# Fitting a minibinder to a ubiquitin-like domain

The surface this binder covers is a patch of beta strands, the loops beside them and a glycine-rich tail. It belongs to a ubiquitin-like domain-containing protein from Cyprinodon variegatus, and the binder, 89 residues long, lays its first two helices across it. All structures and binding outcomes here are computed, not measured.

Target sequence: MIYQIVVLGAKGGDLTIDLCTYQEEMERLTVMNLKQKIAESLTEKAGGECLVRDMRLIFGNKTLEEKKRLLDYGIQHLSRIHMVIPLDGGLLL

Starting binder: SNRHRRAFNYLFEILEERKKIFQKIKAEKDRKKALKDVKDNLQVLEDLRDAARAHYKTASPEDKKIGRELLRQLRKLIREARRLRRRLQ

A model of the two together, with the target as the first chain:
């Protein structure tokens, strides 16, 4: 049972991120944890630097706050999250 | 390069979704819910504006035409959202 989310806005299409395997872990994950996992995935695939501080994540009506948990926003398995980065390139890659 | 053009097009897609959300907020009968939702939507719009500005700085002259229109629409919707927030407070 692998909890995943789908990140929109990456070059080359949607990016599926593996979060964890247990519901207890999922309930503890923060938005900062998610940003770090996204940045790691982008760095591995692109070979470039991705800065967590510049990454903005949007789910539903809200920009996600780093200290909040994913659960606080109702993010579930395969939720679709928009990634917006105001750096040159914007969509990294 | 087409990197900035792709970014502008992506931001336009999100903006179109934000416009639909804003119309739903305007129709919301629960004033407290409408106030909360307009504040949330405004933060998203400001994040889109920040990204559009960053891409605009280094875009080609041709792509800047697209970026200017995106920024014009973002600024307009932000102003409308700020007015609605004020009326609901």
């Amino acid at each position: 049972m692998i909890y995943q989310i789908v990140v929109l806005g990456a070059k080359g299409g949607d990016l599926t991120i593996d979060l964890c395997t247990y519901q207890e872990e999922m309930e503890r994950l923060t938005v900062m944890n998610l940003k770090q996992k996204i940045a790691e995935s982008l760095t591995e695939k692109a070979g470039g630097e991705c800065l967590v501080r510049d990454m903005r994540l949007i789910f539903g009506n809200k920009t996600l706050e780093e200290k909040k948990r994913l659960l606080d926003y109702g993010i579930q398995h395969l939720s679709r999250i928009h990634m917006v980065i105001p750096l040159d390139g914007g969509l990294l890659l | 390069s087409n990197r900035h053009r792709r970014a502008f097009n992506y931001l336009f897609e999100i903006l179109e979704e934000r416009k639909k959300i804003f119309q739903k907020i305007k129709a919301e009968k629960d004033r407290k819910k409408a106030l909360k939702d307009v504040k949330d939507n405004l933060q998203v719009l400001e994040d889109l504006r920040d990204a559009a500005r960053a891409h605009y700085k280094t875009a080609s002259p041709e792509d800047k035409k697209i970026g200017r229109e995106l920024l014009r629409q973002l600024r307009k919707l932000i102003r409308e959202a700020r007015r609605l927030r004020r009326r609901l407070q």

Each round changes the current lead, initially the starting binder, and is judged against it.

## The strand face and its edges

Take I14A with D47N. The binder's I14, in helix 1, rests against target H82, while its D47, in helix 2, forms a salt bridge with target R56 and a hydrogen bond with target T63. Where should this variant rank in predicted binding?

Below the lead. The model finds no reliable placement for it, so there are no new contacts to read. Losing either nonpolar bulk or a negative charge could be responsible.

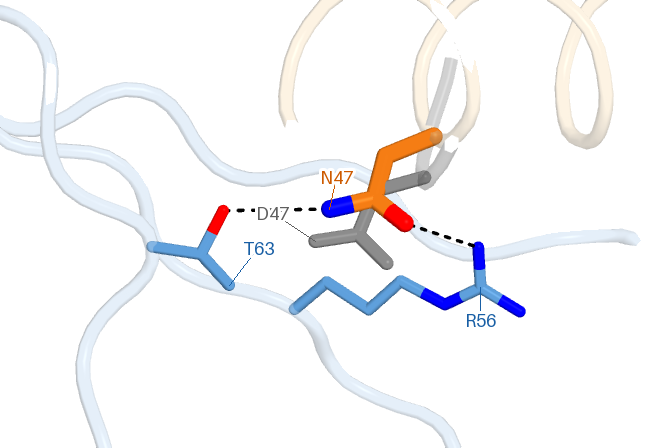
D47N beside target R56 and T63, with the old side chain gray, the new one orange and target residues blue, as in the other close-ups. Each close-up shows one of several predicted models, with close polar atoms joined by dashes; the text goes by what most predictions agree on, which may be fewer bonds.

The binder's R18, in helix 1, hydrogen-bonds to the backbone of target G60, and its K57, in helix 2, has no lasting contact. Do R18Q and K57R favor or disfavor the modelled complex?

They favor it strongly, and both enter the lead. Q18 keeps the hydrogen bond and R57 still has no steady partner. Binder D40 gains a salt bridge with target K62, and binder V44 now meets target N61. Perhaps a shorter, neutral donor suits this lysine-bearing loop, but neither change can be credited separately.

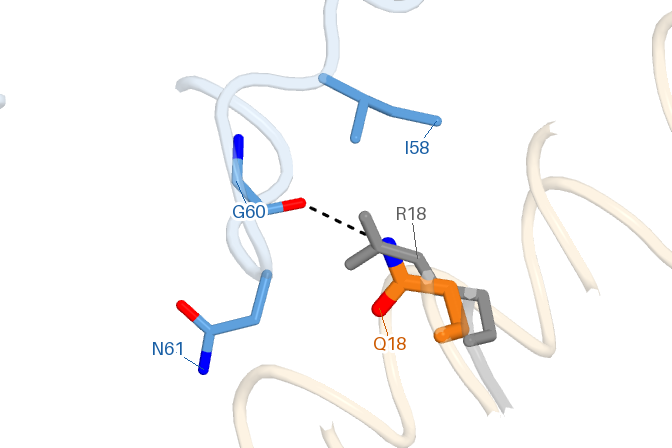
R18Q with target I58, G60 and N61.

In binder helix 2, Q43 grazes target T63, and V44 sits against target I58, N61 and K62. Would Q43I with V44Y be a step backward?

Yes, predicted binding worsens greatly, and no dependable pose emerges. Tyrosine may be too large for the valine's place, though the change at 43 could also contribute.

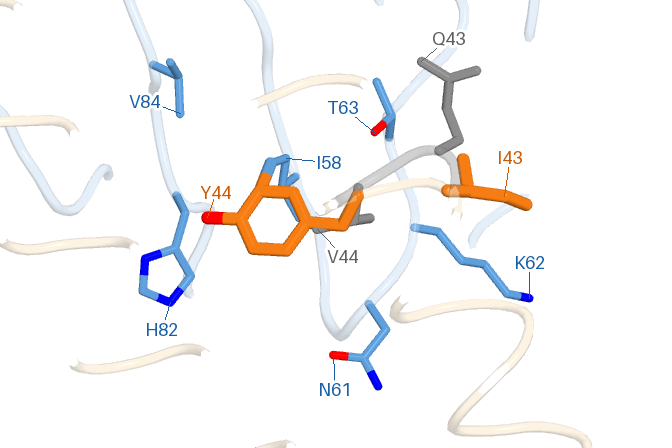
V44Y and Q43I with target I58, N61, K62, T63, H82 and V84.

A turn further along, binder L48 only brushes target I58 and V84. Is L48I enhancing, neutral or detrimental for predicted affinity?

Neutral, so the lead stays. Isoleucine makes no steady contact, and binder T58 stops leaning on target D88. Those light touches apparently count for little.

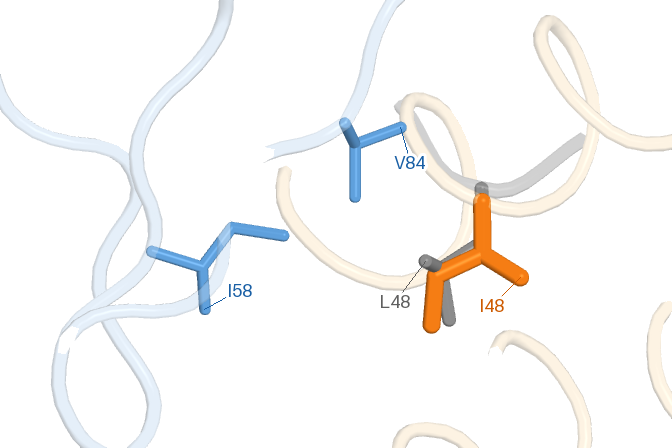
L48I with target I58 and V84.

Now pair I14L with D50A. Binder I14 lies on target H82, and binder D50, in helix 2, forms a salt bridge with target R56. How does the model rank this pair?

Far below the lead. L14 still lies on H82, but A50 merely skims target P86, and binder T58 loses its packing against target D88. The missing salt bridge is the natural suspect, although leucine's different shape cannot be excluded.

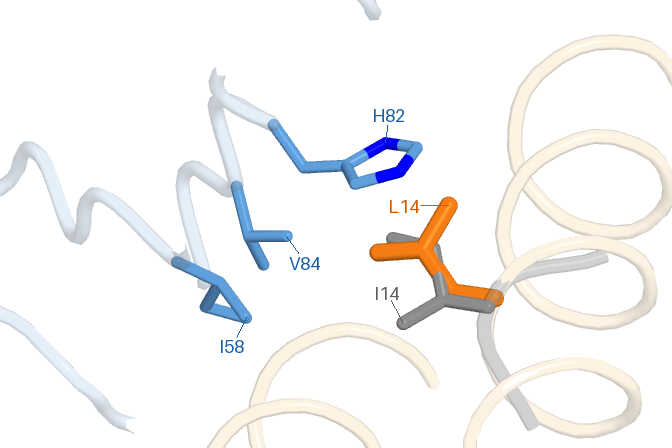
I14L with target I58, H82 and V84.

## The loop and the charged patch

Binder N41, in helix 2, makes only glancing contact with target N61. What does N41L do to predicted complex formation?

It favors it, and N41L joins the lead. The backbone of L41 now hydrogen-bonds to the backbone of N61, while binder D40 gives up its salt bridge with target K62. Since the new bond uses no side-chain atoms, leucine probably acts indirectly, perhaps by steadying the helix against the loop.

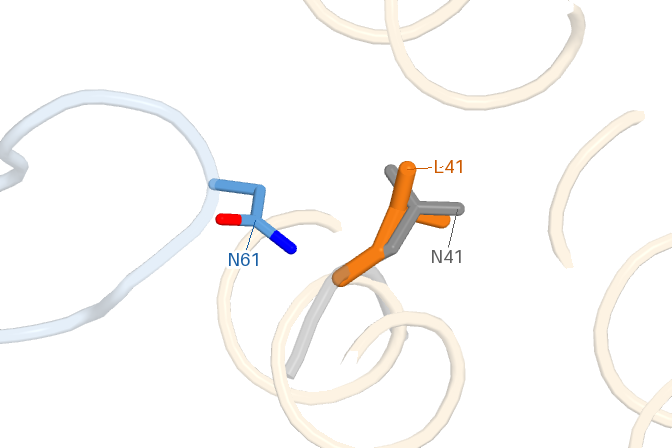
N41L with target N61.

Binder D47 pairs with target R56 and hydrogen-bonds to target T63. Does the model see D47E as a step backward?

No, more like standing still, and aspartate stays. Glutamate keeps the salt bridge and packs against T63 in place of the hydrogen bond; binder V44 also reaches T63. With the charge preserved, an extra methylene seems tolerable.

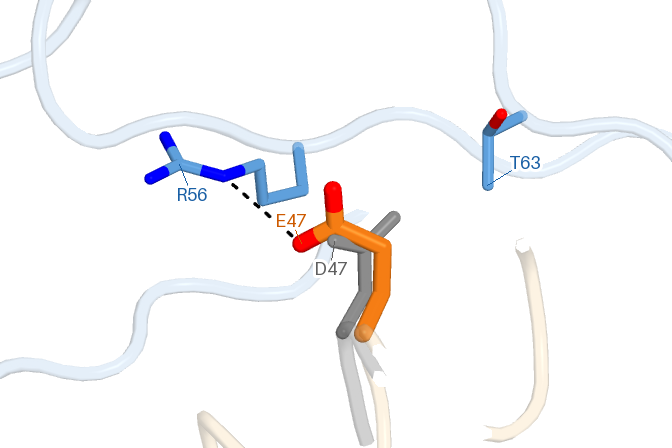
D47E with target R56 and T63.

## The approach to the tail

Binder A51, in helix 2, nestles against target P86. How would you classify the effect of A51L on computed affinity?

Neutral, and it is not kept. Leucine reaches target V84 instead, and binder E17 and H55 gain packing with target H82 and L87, respectively. However, binder L11 loses V84 and binder A54 loses P86, so gains and losses may cancel.

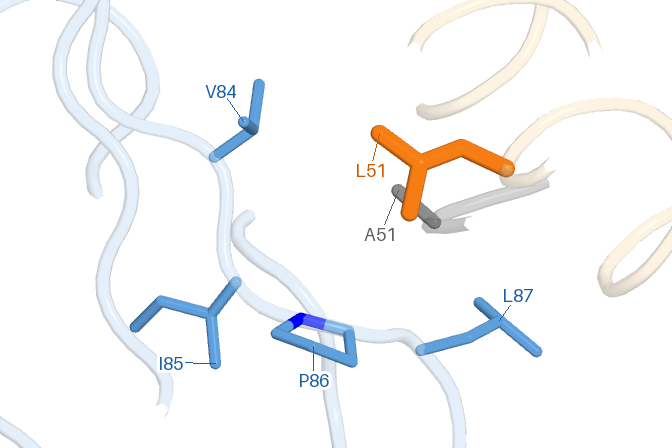
A51L with target V84, I85, P86 and L87.

Near the start of helix 1, binder R3 lightly touches target G89. Where should R3P rank in predicted binding?

Level with the lead, which keeps its arginine. Proline has no steady contact, but binder H4 settles against G89. Proline is often tolerated in a helix's first turn, which may explain the indifference.

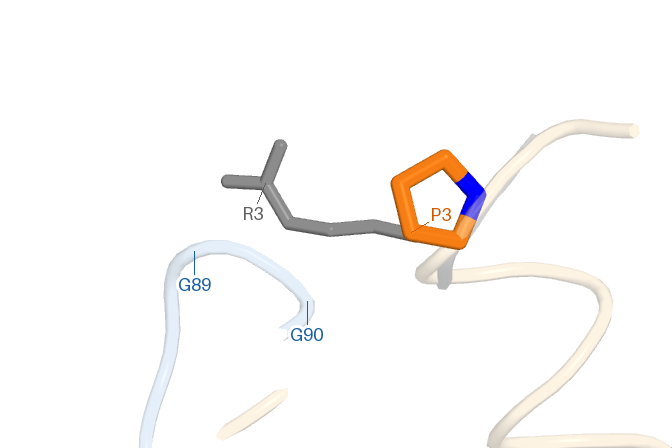
R3P with target G89 and G90.

Binder V44 contacts target I58, N61 and K62, and binder L48 grazes target I58 and V84. Is the modelled complex favored or disfavored by V44L with L48F?

Heavily disfavored. Both new side chains touch I58, but L44 no longer reaches K62. Binder L41 loses its backbone bond to N61, binder D40 its packing there, and binder L11 its contact with V84. New contacts from binder Q18 to N61 and binder D37 to K62 do not compensate. The combined bulk may push the helices out of position.

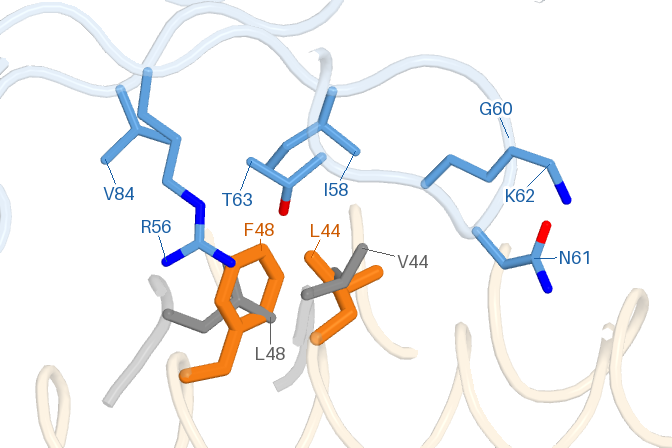
V44L and L48F with target R56, I58, G60, N61, K62, T63 and V84.

Binder H55, late in helix 2, leans on target L91 in the tail. Would H55A set predicted binding back?

No, it is a step forward, and the lead takes it up. Alanine just brushes target L87 and G90, while binder H4 gains contact with target G89. Removing the ring may give the tail room to settle.

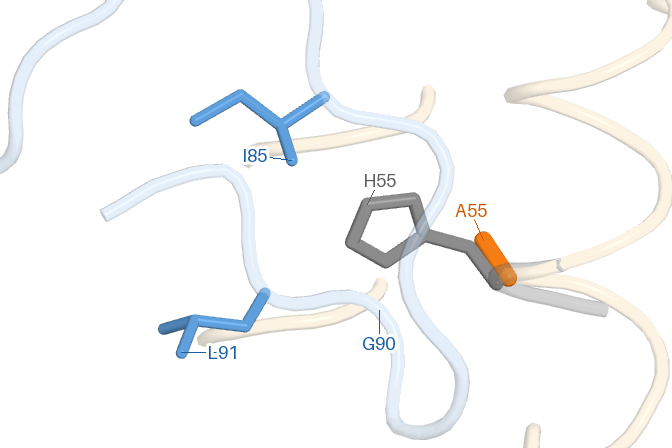
H55A with target I85, G90 and L91.

## Along the two helices

Binder F12, in helix 1, has no persistent contact with the target. Is F12K enhancing, neutral or detrimental in the model?

Neutral, so phenylalanine remains. Lysine finds no partner either, as one would expect of a position outside the interface.

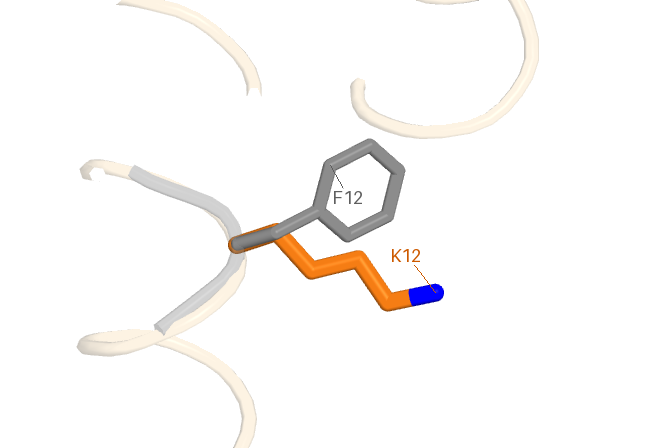
F12K, with no target residue near enough to be drawn.

Binder Q18 hydrogen-bonds to the backbone of target G60. How should Q18L compare with the lead in predicted binding?

It falls below. Leucine only skirts target G60 and N61, and binder L41 trades its backbone bond with N61 for packing. Binder D50 loses its salt bridge to target R56, and binder H4 its contact with target G89. Arginine and glutamine can both donate a hydrogen bond, and leucine's inability to do so is the likely cost.

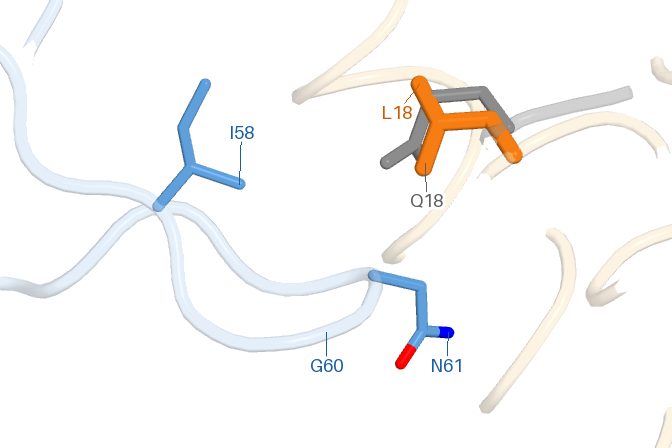
Q18L with target I58, G60 and N61.

Return to binder V44, set against target I58, N61 and K62. Does V44I alone favor or disfavor the predicted complex?

It disfavors it sharply. Isoleucine touches the same residues, yet binder I21 loses target G60, binder D37 loses its backbone hydrogen bond to N61, and binder D40 no longer packs there. One added carbon seems enough to displace the loop, which fits the earlier results with leucine and tyrosine.

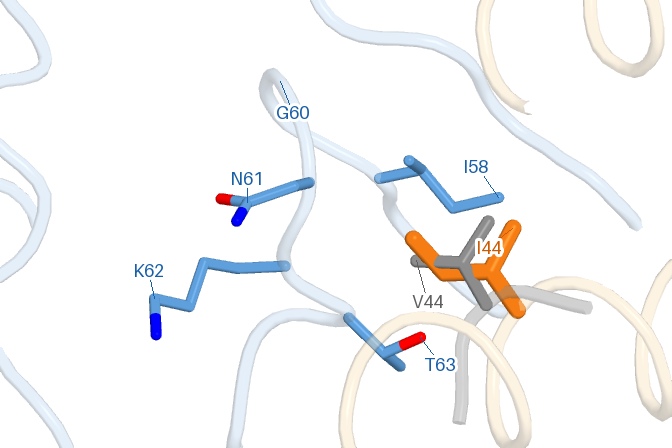
V44I with target I58, G60, N61, K62 and T63.

## The tail and the strand leading to it

Binder A55 sits at the fringe of target L87 and G90. Would A55V be a step backward for predicted binding?

No, it holds its ground, and alanine stays. Valine packs against G90 and binder Y10 reaches target L93, while binder H4 leaves target G89. Valine is smaller than the original histidine and may still leave the tail enough space.

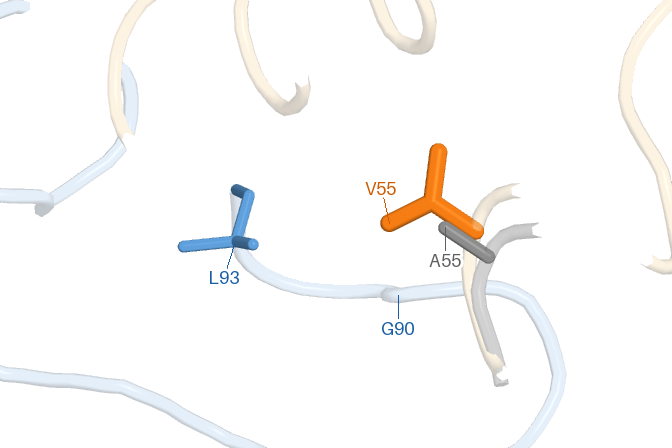
A55V with target G90 and L93.

Next door, binder A54 rests on target P86. How should we classify the effect of A54H on predicted affinity?

As neutral, and the lead is unchanged. Histidine keeps P86, adds target L87 and hydrogen-bonds to target D88. The extra contacts do not explain why nothing is gained.

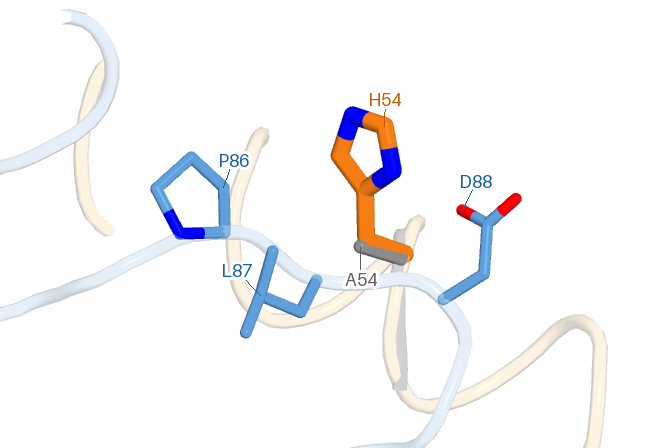
A54H with target P86, L87 and D88.

Binder E17, in helix 1, hydrogen-bonds to target H82. Where does the model place E17I?

Level with the lead, so glutamate is retained. Isoleucine hardly reaches H82, and binder Y10 also loses its hydrogen bond to that ring. These bonds may be worth little more than the bonds to water they replace.

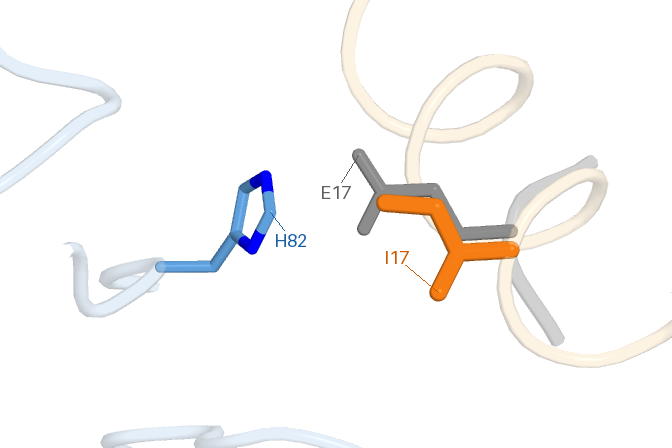
E17I with target H82.

Also in helix 1, binder L11 presses on target V84, and binder I25 grazes target N61. Do L11M and I25V favor or disfavor the computed complex?

They disfavor it and are dropped. Neither new residue holds a steady contact. Losing the nonpolar packing on V84 seems the likelier cause, but the pair was not tested apart.

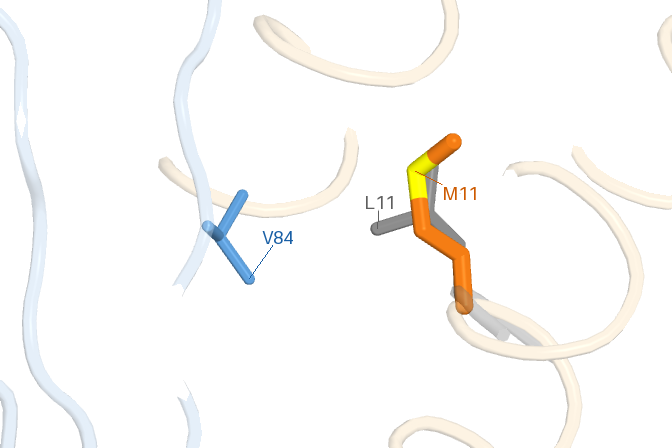
L11M with target V84.

## The whole interface

The best design carries R18Q, N41L, H55A and K57R, and is predicted to bind far better than the start, with a confidently modelled interface.

Its sequence: SNRHRRAFNYLFEILEEQKKIFQKIKAEKDRKKALKDVKDLLQVLEDLRDAARAAYRTASPEDKKIGRELLRQLRKLIREARRLRRRLQ

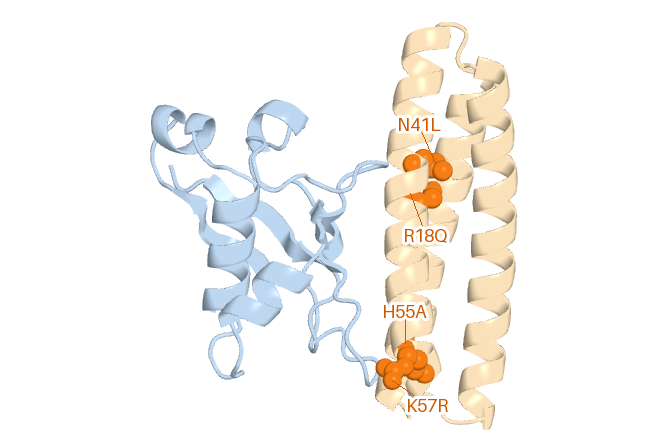
The final complex, with the target pale blue, the binder pale orange and the side chains that differ from the start as orange spheres.

What does this target want? At its G60–K62 loop, the predictions favor a close fit: valine at binder 44, a hydrogen-bond donor such as glutamine at 18, and leucine over asparagine at 41. Every larger residue tried at 44 came with a large predicted loss.

They also favor keeping acids at binder 47 and 50 opposite target R56, with nonpolar L11 and I14 over target V84 and H82, though the losses there all come from paired changes. Binder Y10, never varied, bonds to the backbone of target L8 and M83 in the model. Near the tail, alanine or valine suits binder 55, and binder R57 ends up in a salt bridge with target D88, of untested individual value.

The predictions argue against crowding the loop, putting a nonpolar side chain at 18 or stripping charge opposite R56. Extra bulk at binder 51 or 54 brings no predicted gain.